User: The target is a bacterial retropepsins domain-containing protein.

Target sequence: MKFQWKHGLIWISLTLGYDGQEYTIDNCIVDTGSASTAVDINIVPFNYQKPAIIKMLFGIGGGEQEVVSQEVDSLKLGQETFKNINIEFGDLAVDFGINGFIGTDLLSQFLLSIDFIKQEIMFSKQTE

Starting minibinder: MTPEQRRLARKLVKAIRDDRDIAAALIYVRALFRAGASADEQNDVLARYDPDAHFRVEKAPAIQ

Structure prediction before any mutation:
Amino acid sequence: MKFQWKHGLIWISLTLGYDGQEYTIDNCIVDTGSASTAVDINIVPFNYQKPAIIKMLFGIGGGEQEVVSQEVDSLKLGQETFKNINIEFGDLAVDFGINGFIGTDLLSQFLLSIDFIKQEIMFSKQTE
Amino acid sequence: MTPEQRRLARKLVKAIRDDRDIAAALIYVRALFRAGASADEQNDVLARYDPDAHFRVEKAPAIQ
């Protein structure tokens, strides 16, 4: 799929299935330096009837961030779809236009191919 | 729990159960940790007043 290369980062759109609705989320960063995948907390009407884990995250630089983890119906990343997975919701610096991060929790399942000349990224599962 | 911790714990429960305000709940969880309330203490409060919501609190590193 095509990506935007701006501010030194890789930006893509993803599709989130949540509570029977689909949400197209633009301006998500592909971030191999993040352990978890997160979207902005205002993307969906949060469901209080489903189990949730409120996590306080500590960064190496002493930063703290609170997120809520909850199961979503699906996450589509290029041609690949994850069903019934947990992702995190938090305040993701929307003032900088960041709506999400795709972390190694999802990225580690692929051969990740990045072509900066063509501005193309591919999420490939290998045959064993 | 201290009086400040009990005040914050009531606000956490209200944010989840009554107000349905997850952003406020996140703020109160942070404030409770800073006031010295452990994840276990916060989970004991949540289990008492909102067991059906299945909310839990954890402390985790952001980086592997």
């Amino acid at each position: 799929m095509k990506f935007q290369w701006k501010h030194g980062l890789i930006w893509i759109s993803l599709t989130l299935g949540y509570d029977g609705q689909e949400y197209t989320i633009d301006n998500c960063i592909v971030d191999t330096g993040s352990a978890s995948t997160a979207v902005d907390i205002n993307i969906v009407p949060f469901n209080y009837q489903k189990p949730a884990i409120i996590k306080m995250l500590f960064g190496i630089g002493g930063g703290e961030q609170e997120v809520v983890s909850q199961e979503v119906d699906s996450l589509k990343l290029g041609q690949e779809t994850f069903k019934n997975i947990n992702i995190e919701f938090g305040d993701l610096a929307v003032d900088f236009g960041i709506n999400g991060f795709i972390g190694t929790d999802l990225l580690s399942q692929f051969l990740l191919s990045i072509d900066f000349i063509k501005q193309e990224i591919m999420f490939s599962k290998q045959t064993e | 729990m201290t009086p400040e911790q009990r005040r914050l714990a009531r606000k956490l429960v209200k944010a989840i159960r009554d107000d349905r305000d997850i952003a406020a709940a996140l703020i109160y969880v942070r404030a409770l940790f800073r006031a010295g309330a452990s994840a276990d203490e916060q989970n004991d409060v949540l289990a008492r007043y909102d067991p059906d919501a299945h909310f839990r609190v954890e402390k985790a590193p952001a980086i592997q």

All structures and outcomes here come from computation, not experiment.

Is the first candidate, I27R/I63N, predicted to stick better to the target than the starting binder?

Expert: Yes, predicted binding improves, and this candidate becomes the template for further swaps. Neither binder isoleucine has a steady contact, whereas Arg27 in helix 2 grazes target Glu66, and Asn63 in the tail rests against target Ala35. Either swap could account for the gain.

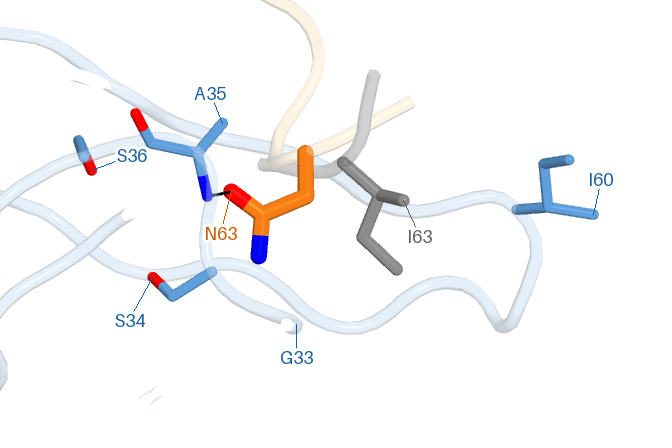
I63N is shown near target Ala35 and Ile60, with the old side chain gray, the new one orange and target residues blue. Only one of the repeated predictions is pictured each time, with dashes for its possible hydrogen bonds; the text counts only contacts that most of the models share.

User: In the model, does I22W/A62H tighten or loosen the complex?

Expert: It loosens the modelled complex greatly, so the template stays. Binder Ile22 in helix 2 nestles among target Ile41, Phe46, Tyr48 and Val68, while Ala62 in the tail makes a backbone hydrogen bond with target Phe58. The candidate cannot be placed reliably. Tryptophan may be too bulky for that pocket, but its effect is not separated from the histidine's.

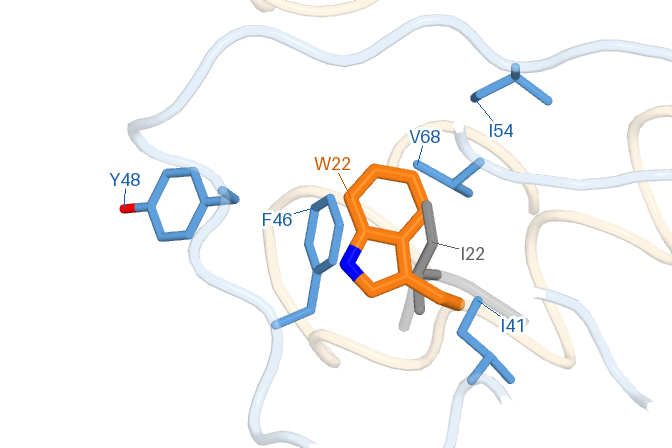
I22W is shown among target Ile41, Phe46, Tyr48 and Val68.

User: Is the R30L candidate expected to bind more tightly than the template?

Expert: No, predicted binding is weaker, and the swap is dropped. Binder Arg30 in helix 2 lies against target Met56 and Glu66 and forms salt bridges with target Glu64 and Glu66. Leucine preserves the packing but loses the bridges, suggesting that positive charge matters beside this acidic patch. Backbone bonds from binder Ala60 and Ala62 to target Phe58 also disappear.

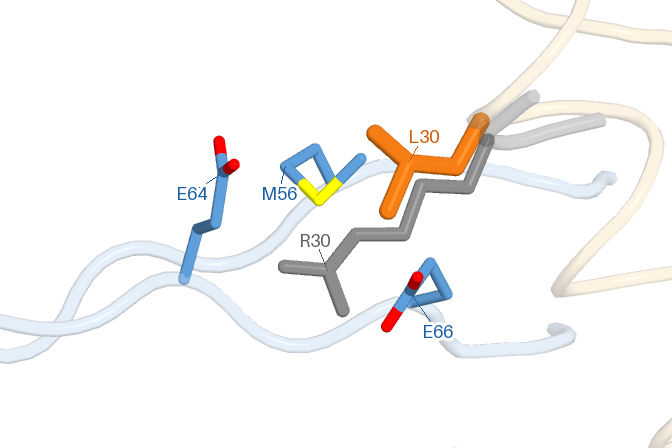
R30L is shown with target Met56, Glu64 and Glu66.

User: Does I22F/R56F make the binder stick better in the model?

Expert: No, it makes predicted binding far worse, and the template stands. The swaps replace the pocket-filling Ile22 and the binder strand's Arg56, whose backbone pairs with target Ala52 and Ile54. No trustworthy arrangement emerges for the candidate. Both candidates with an aromatic residue at position 22 fare badly, which suggests crowding, though neither tests that swap alone.

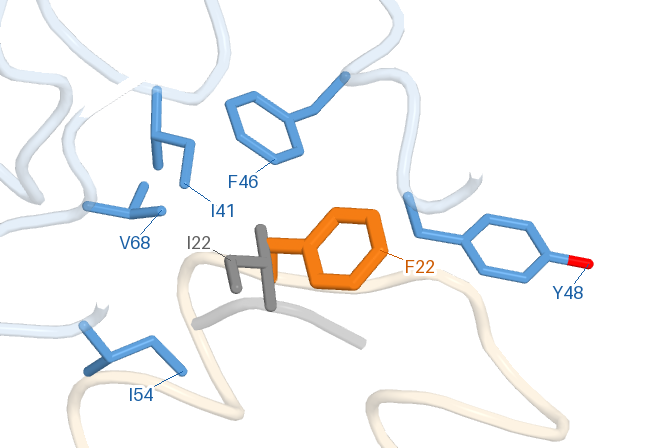
I22F is shown among target Ile41, Phe46, Tyr48 and Val68.

User: Does L26M/A53L tighten or loosen the modelled complex?

Expert: It tightens the predicted complex and becomes the template. In helix 2, Met26 keeps the leucine's contacts with target Ile54, Glu66 and Val67 and adds Val68, plausibly through its longer, flexible side chain. Binder Ile22 also gains contact with target Ile54, and binder Lys59 with target Met56. The binder's loop position 53 has no steady contact before or after, but could still contribute.

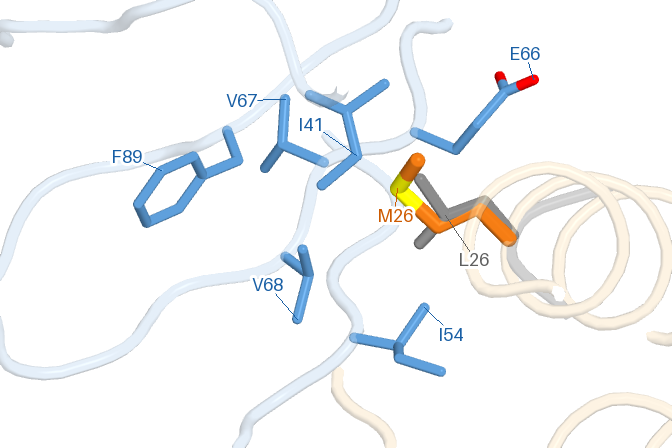
L26M is shown with target Ile54, Glu66, Val67 and Val68.

User: Is the A23V candidate predicted to bind more tightly than the template?

Expert: Yes, it binds more tightly in the model and is carried forward. Ala23 in helix 2 has no stable contact, while valine brushes target Ile41 and Asp91. Binder Arg27 also gains a salt bridge with target Asp91, so the benefit may come partly from settling a neighbor into place.

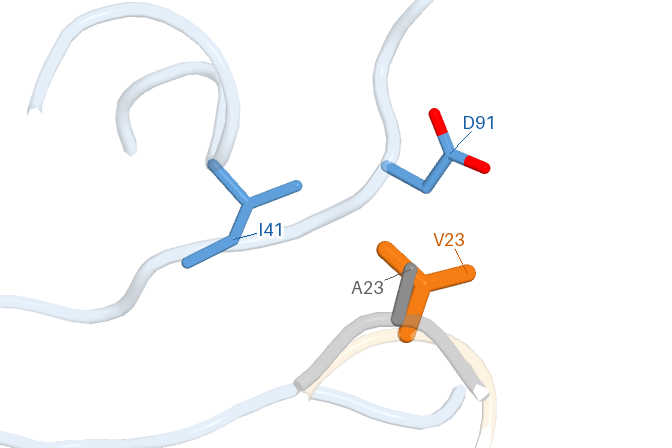
A23V is shown beside target Ile41 and Asp91.

User: Is F33D/E58D expected to make the binder stick better?

Expert: No, predicted binding worsens, so neither swap is kept. Phe33 in helix 2 covers target Met56, a nonpolar contact that aspartate gives up. On the binder strand, Asp58 still meets target Ile53 and adds Lys55, but lacks the glutamate's backbone bond to target Met56. Binder Lys59 and Ala60 lose contacts too. A poorer fit around target Met56 is a plausible cause, and either swap could be responsible.

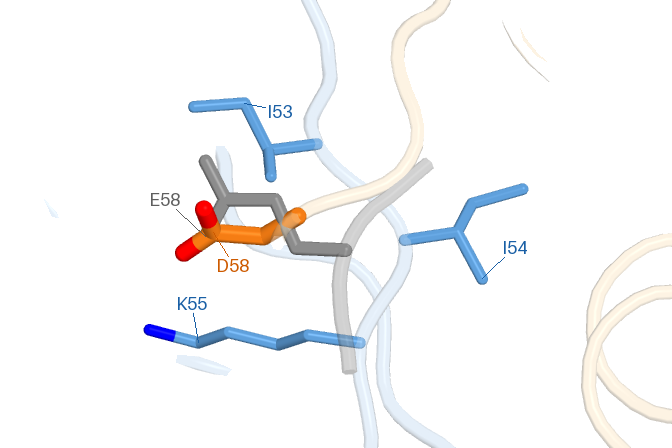
E58D is shown with target Ile53, Ile54 and Lys55.

User: In the model, does I16L/V29E tighten or loosen the complex?

Expert: It loosens the modelled complex sharply, and the template remains. Position 16 in helix 1 goes from skimming target Tyr48 and Ile54 to resting on Ile54. In helix 2, Glu29 meets target Ile54 as valine does, but a charge against this hydrophobic residue is probably costly, although the pair cannot prove it. Binder Met26 loses target Ile54, and hydrogen bonds to target Tyr48 and Met56 are lost.

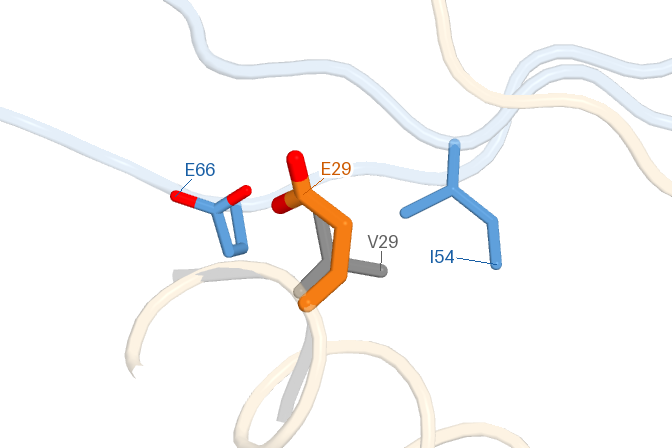
V29E is shown near target Ile54 and Glu66.

User: Does the A25L/V29W candidate have tighter predicted binding than the template?

Expert: No, predicted binding is much weaker, and both swaps are discarded. Each enlarges a side chain in helix 2. Ala25 only grazes target Ile54, and leucine adds faint contacts with target Tyr48 and Val68. Trp29 spreads beyond target Ile54 to Lys55, Met56 and Glu66. Meanwhile, binder Asp21, Ile22 and Met26 each lose a contact, so the added bulk may displace well-fitted neighbors.

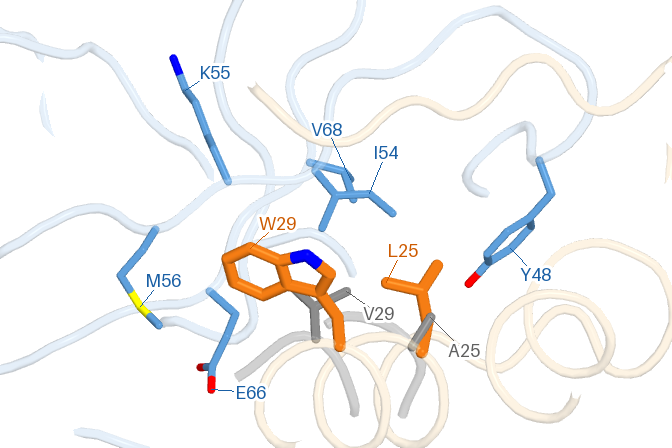
A25L/V29W is shown with target Tyr48, Ile54, Met56 and Glu66.

User: Does D50L make the binder stick better in the predictions?

Expert: Yes, it improves predicted binding and joins the template. Neither aspartate nor leucine at this binder loop position touches the target steadily. Binder Val23 now sits against target Asp91, but the contacts do not clearly explain the gain.

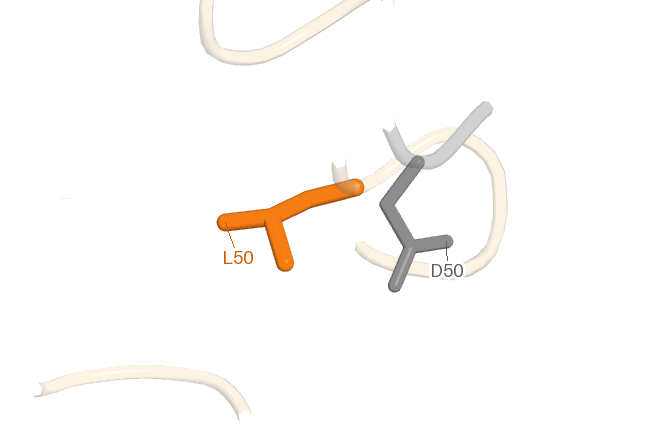
D50L is shown with no target residue close enough to be drawn.

User: Does N63H tighten or loosen the computed complex?

Expert: Neither; the modelled complex is about as tight as before, and the template keeps Asn63. In this background, both asparagine and histidine in the binder's tail only skim target Ala35, so there seems little to gain or lose.

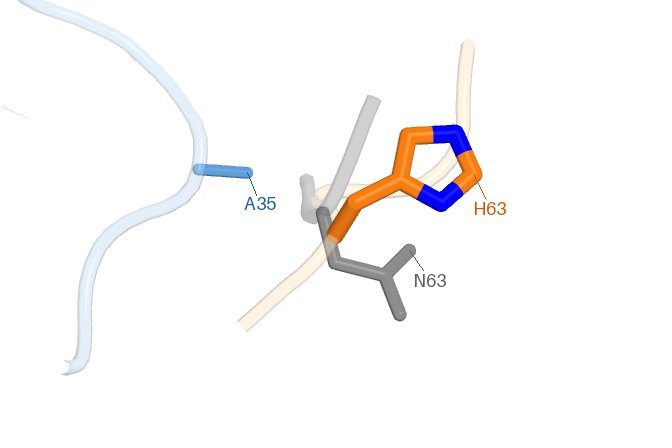
N63H is shown beside target Ala35.

User: Is the R20G candidate expected to bind more tightly than the template?

Expert: No, predicted binding is essentially unchanged, so Arg20 stays. This binder loop residue leans on target Tyr48 and hydrogen-bonds to it through the backbone. Glycine loses the packing but keeps the bond, suggesting that the side chain is dispensable.

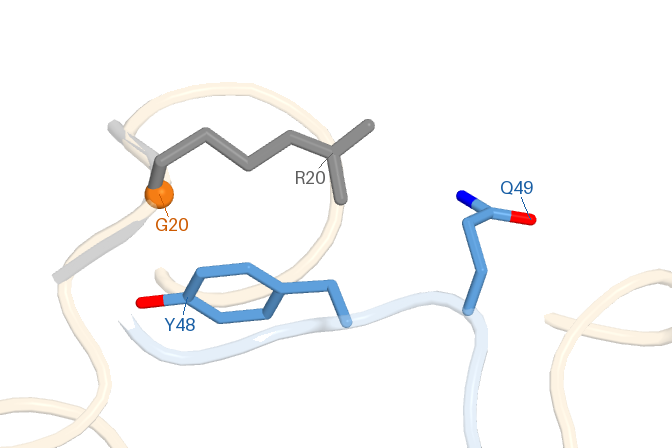
R20G is shown with target Tyr48 and Gln49.

User: Is A60V/P61K predicted to make the binder stick better?

Expert: No, computed binding stays roughly where it is, and so does the template. On the binder strand, Val60 retains the alanine's backbone bonds to target Met56 and Phe58 and adds contact with target Lys55 and Leu57. Binder Lys61 rests on target Phe58 as proline does. The extra packing brings no evident net benefit.

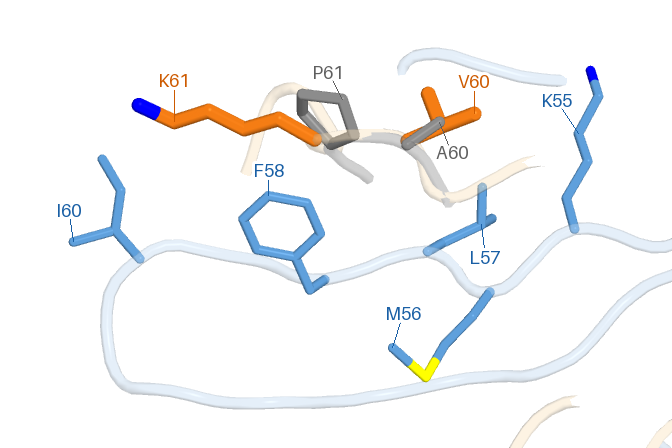
A60V/P61K is shown along target Lys55, Met56, Leu57 and Phe58.

User: In the model, does L53H/N63F tighten or loosen the complex?

Expert: Neither; predicted binding is about the same, and the swaps are not adopted. Binder Leu53 lightly touches target Tyr48 and Gln49, while histidine brushes only Tyr48. In the tail, Phe63 trades a faint contact with target Ala35 for a firmer one with target Ile60, and binder Val23 loses its packing against target Asp91. These changes may be minor or may cancel.

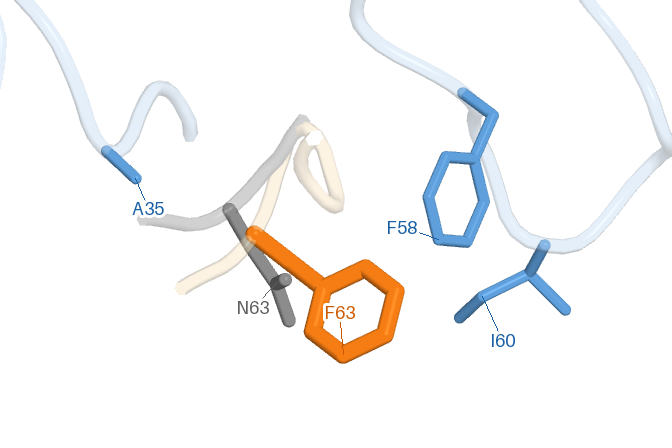
N63F is shown near target Ala35, Phe58 and Ile60.

User: Does the K59E candidate bind more tightly than the template in the model?

Expert: No, modelled binding is essentially unchanged, and Lys59 is retained. This lysine on the binder strand lies against target Met56 and Phe58, whereas glutamate has no lasting contact. Nearby backbone bonds to both residues are lost, while binder Arg30 gains packing with target Glu64, and binder Ala60 with target Phe58. The contacts do not readily explain why the losses cost so little.

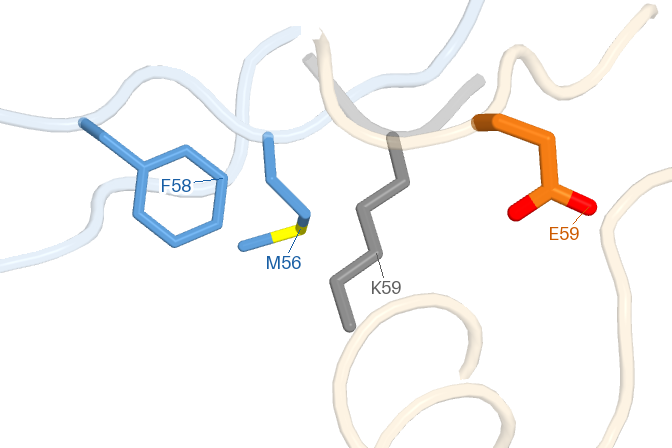
K59E is shown with target Met56 and Phe58.

User: Is M26R/R27F expected to make the binder stick better?

Expert: No, it makes predicted binding far worse, and the template holds. Binder Arg26 bonds to the backbone of target Glu66 and takes over the salt bridge to target Asp91, but abandons the methionine's contacts with target Ile54, Val67 and Val68. Binder Phe27 loses the arginine's bridge and merely grazes target Glu66. The new polar contacts probably cannot replace the hydrophobic packing, though both swaps may contribute.

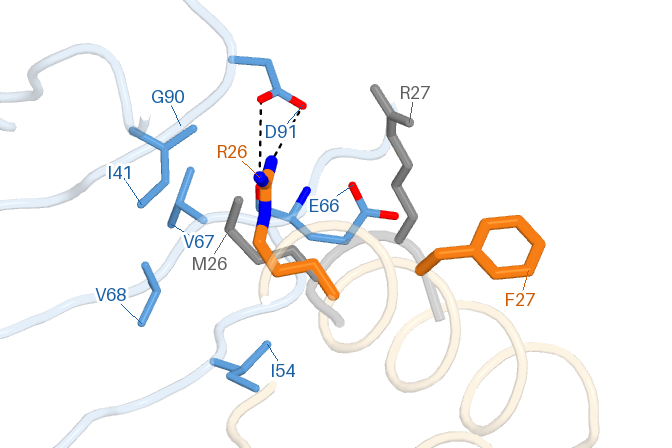
M26R/R27F is shown with target Ile54, Glu66, Val68 and Asp91.

User: Does R56Y/K59L tighten or loosen the modelled complex?

Expert: Neither; predicted affinity hardly moves, so the template is unchanged. Binder Tyr56 keeps the arginine's backbone bonds to target Ala52 and Ile54 and adds contact with target Ile53. Binder Leu59 covers target Met56 and Phe58 as lysine does. Such tolerance fits a strand held largely through its backbone.

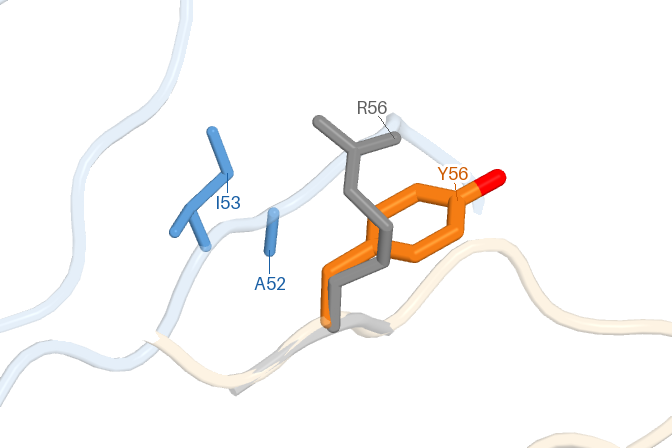
R56Y is shown beside target Ala52 and Ile53.

User: Is the I22L/F33Y candidate predicted to bind more tightly than the template?

Expert: No, computed binding is far weaker, and the candidate is set aside. Binder Leu22 still meets target Ile41, Phe46 and Tyr48, but loses target Val68 and the backbone bond to Tyr48. Binder Tyr33 keeps the phenylalanine's contact with target Met56. Binder Asp21, Phe55 and Glu58 also lose interactions. The pocket may prefer isoleucine's branching, although an effect of the tyrosine cannot be excluded.

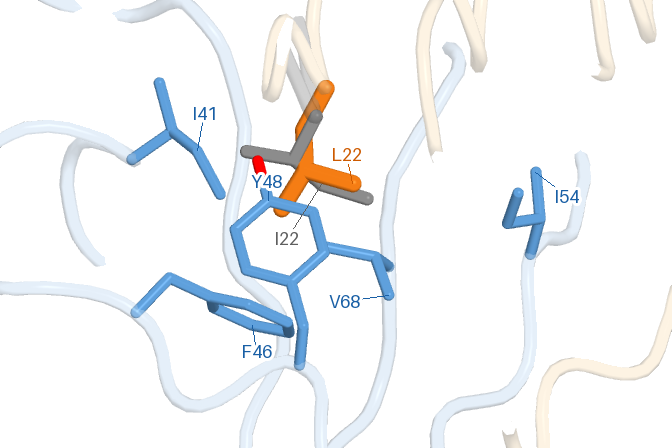
I22L is shown among target Ile41, Phe46, Tyr48 and Val68.

User: Does F33W/F55V make the binder stick better in the model?

Expert: No, it makes predicted binding worse, and the template stays. Phe55 on the binder strand spans target Phe46, Tyr48, Ala52 and Ile54, while the smaller valine reaches only Ile54. Binder Trp33 loses the phenylalanine's contact with target Met56, and binder Ile22 slips off target Val68. Both swaps remove hydrophobic packing, so either could explain the decline.

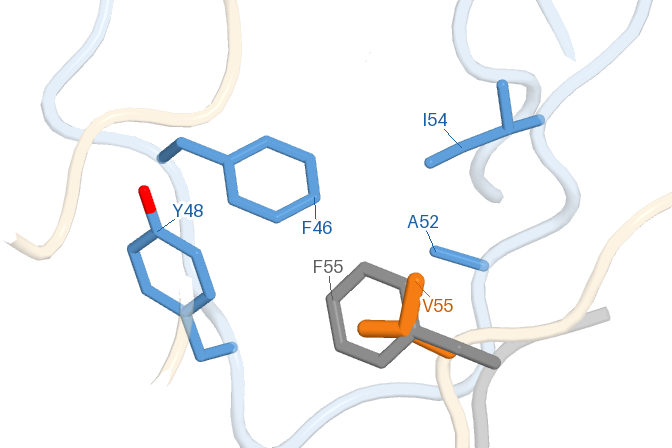
F55V is shown with target Phe46, Tyr48, Ala52 and Ile54.

User: Which candidate ranks best overall?

Expert: The template carrying A23V/L26M/I27R/D50L/A53L/I63N ranks best, with a confidently modelled interface and far better predicted binding than the start.

Its sequence: MTPEQRRLARKLVKAIRDDRDIVAAMRYVRALFRAGASADEQNDVLARYLPDLHFRVEKAPANQ

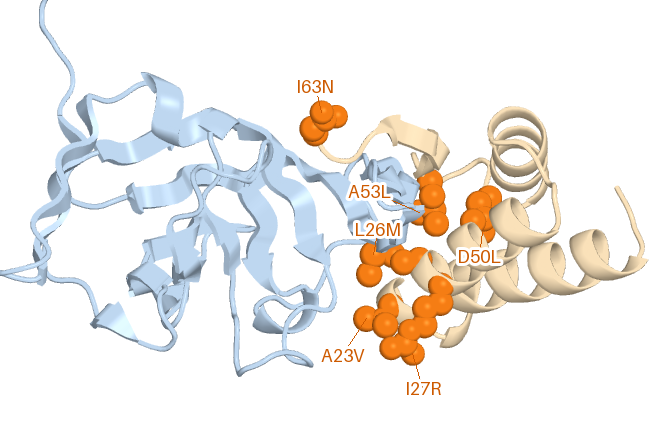
The whole final complex is shown with the target pale blue, the binder pale orange and side chains that differ from the start as orange spheres.

User: What does this target want from a binder?

Expert: The predictions favor a closely fitted helix beside a strand that pairs with the target's backbone from Ala52 to Phe58. Binder Ile22 and Phe55 fill the hydrophobic region around target Phe46 and Tyr48. The binder's flexible Met26 and compact Val29 cover target Ile54, and its Phe33 covers target Met56.

Around that core, the model favors binder arginines at 30 and 34 facing target Glu64, with Arg30 also reaching target Glu66, and binder Arg27 and Val23 beside target Asp91. Leucine is preferred to aspartate at binder position 50 for unclear reasons. Binder positions 20, 56, 59, 60, 61 and 63 appear more tolerant.

The predictions argue against removing the charge at binder position 30. Less certainly, because those swaps come in pairs, they also disfavor leucine or aromatics at 22, charge at 26, charge or bulk at 29, aspartate or tryptophan at 33, and a small side chain at 55.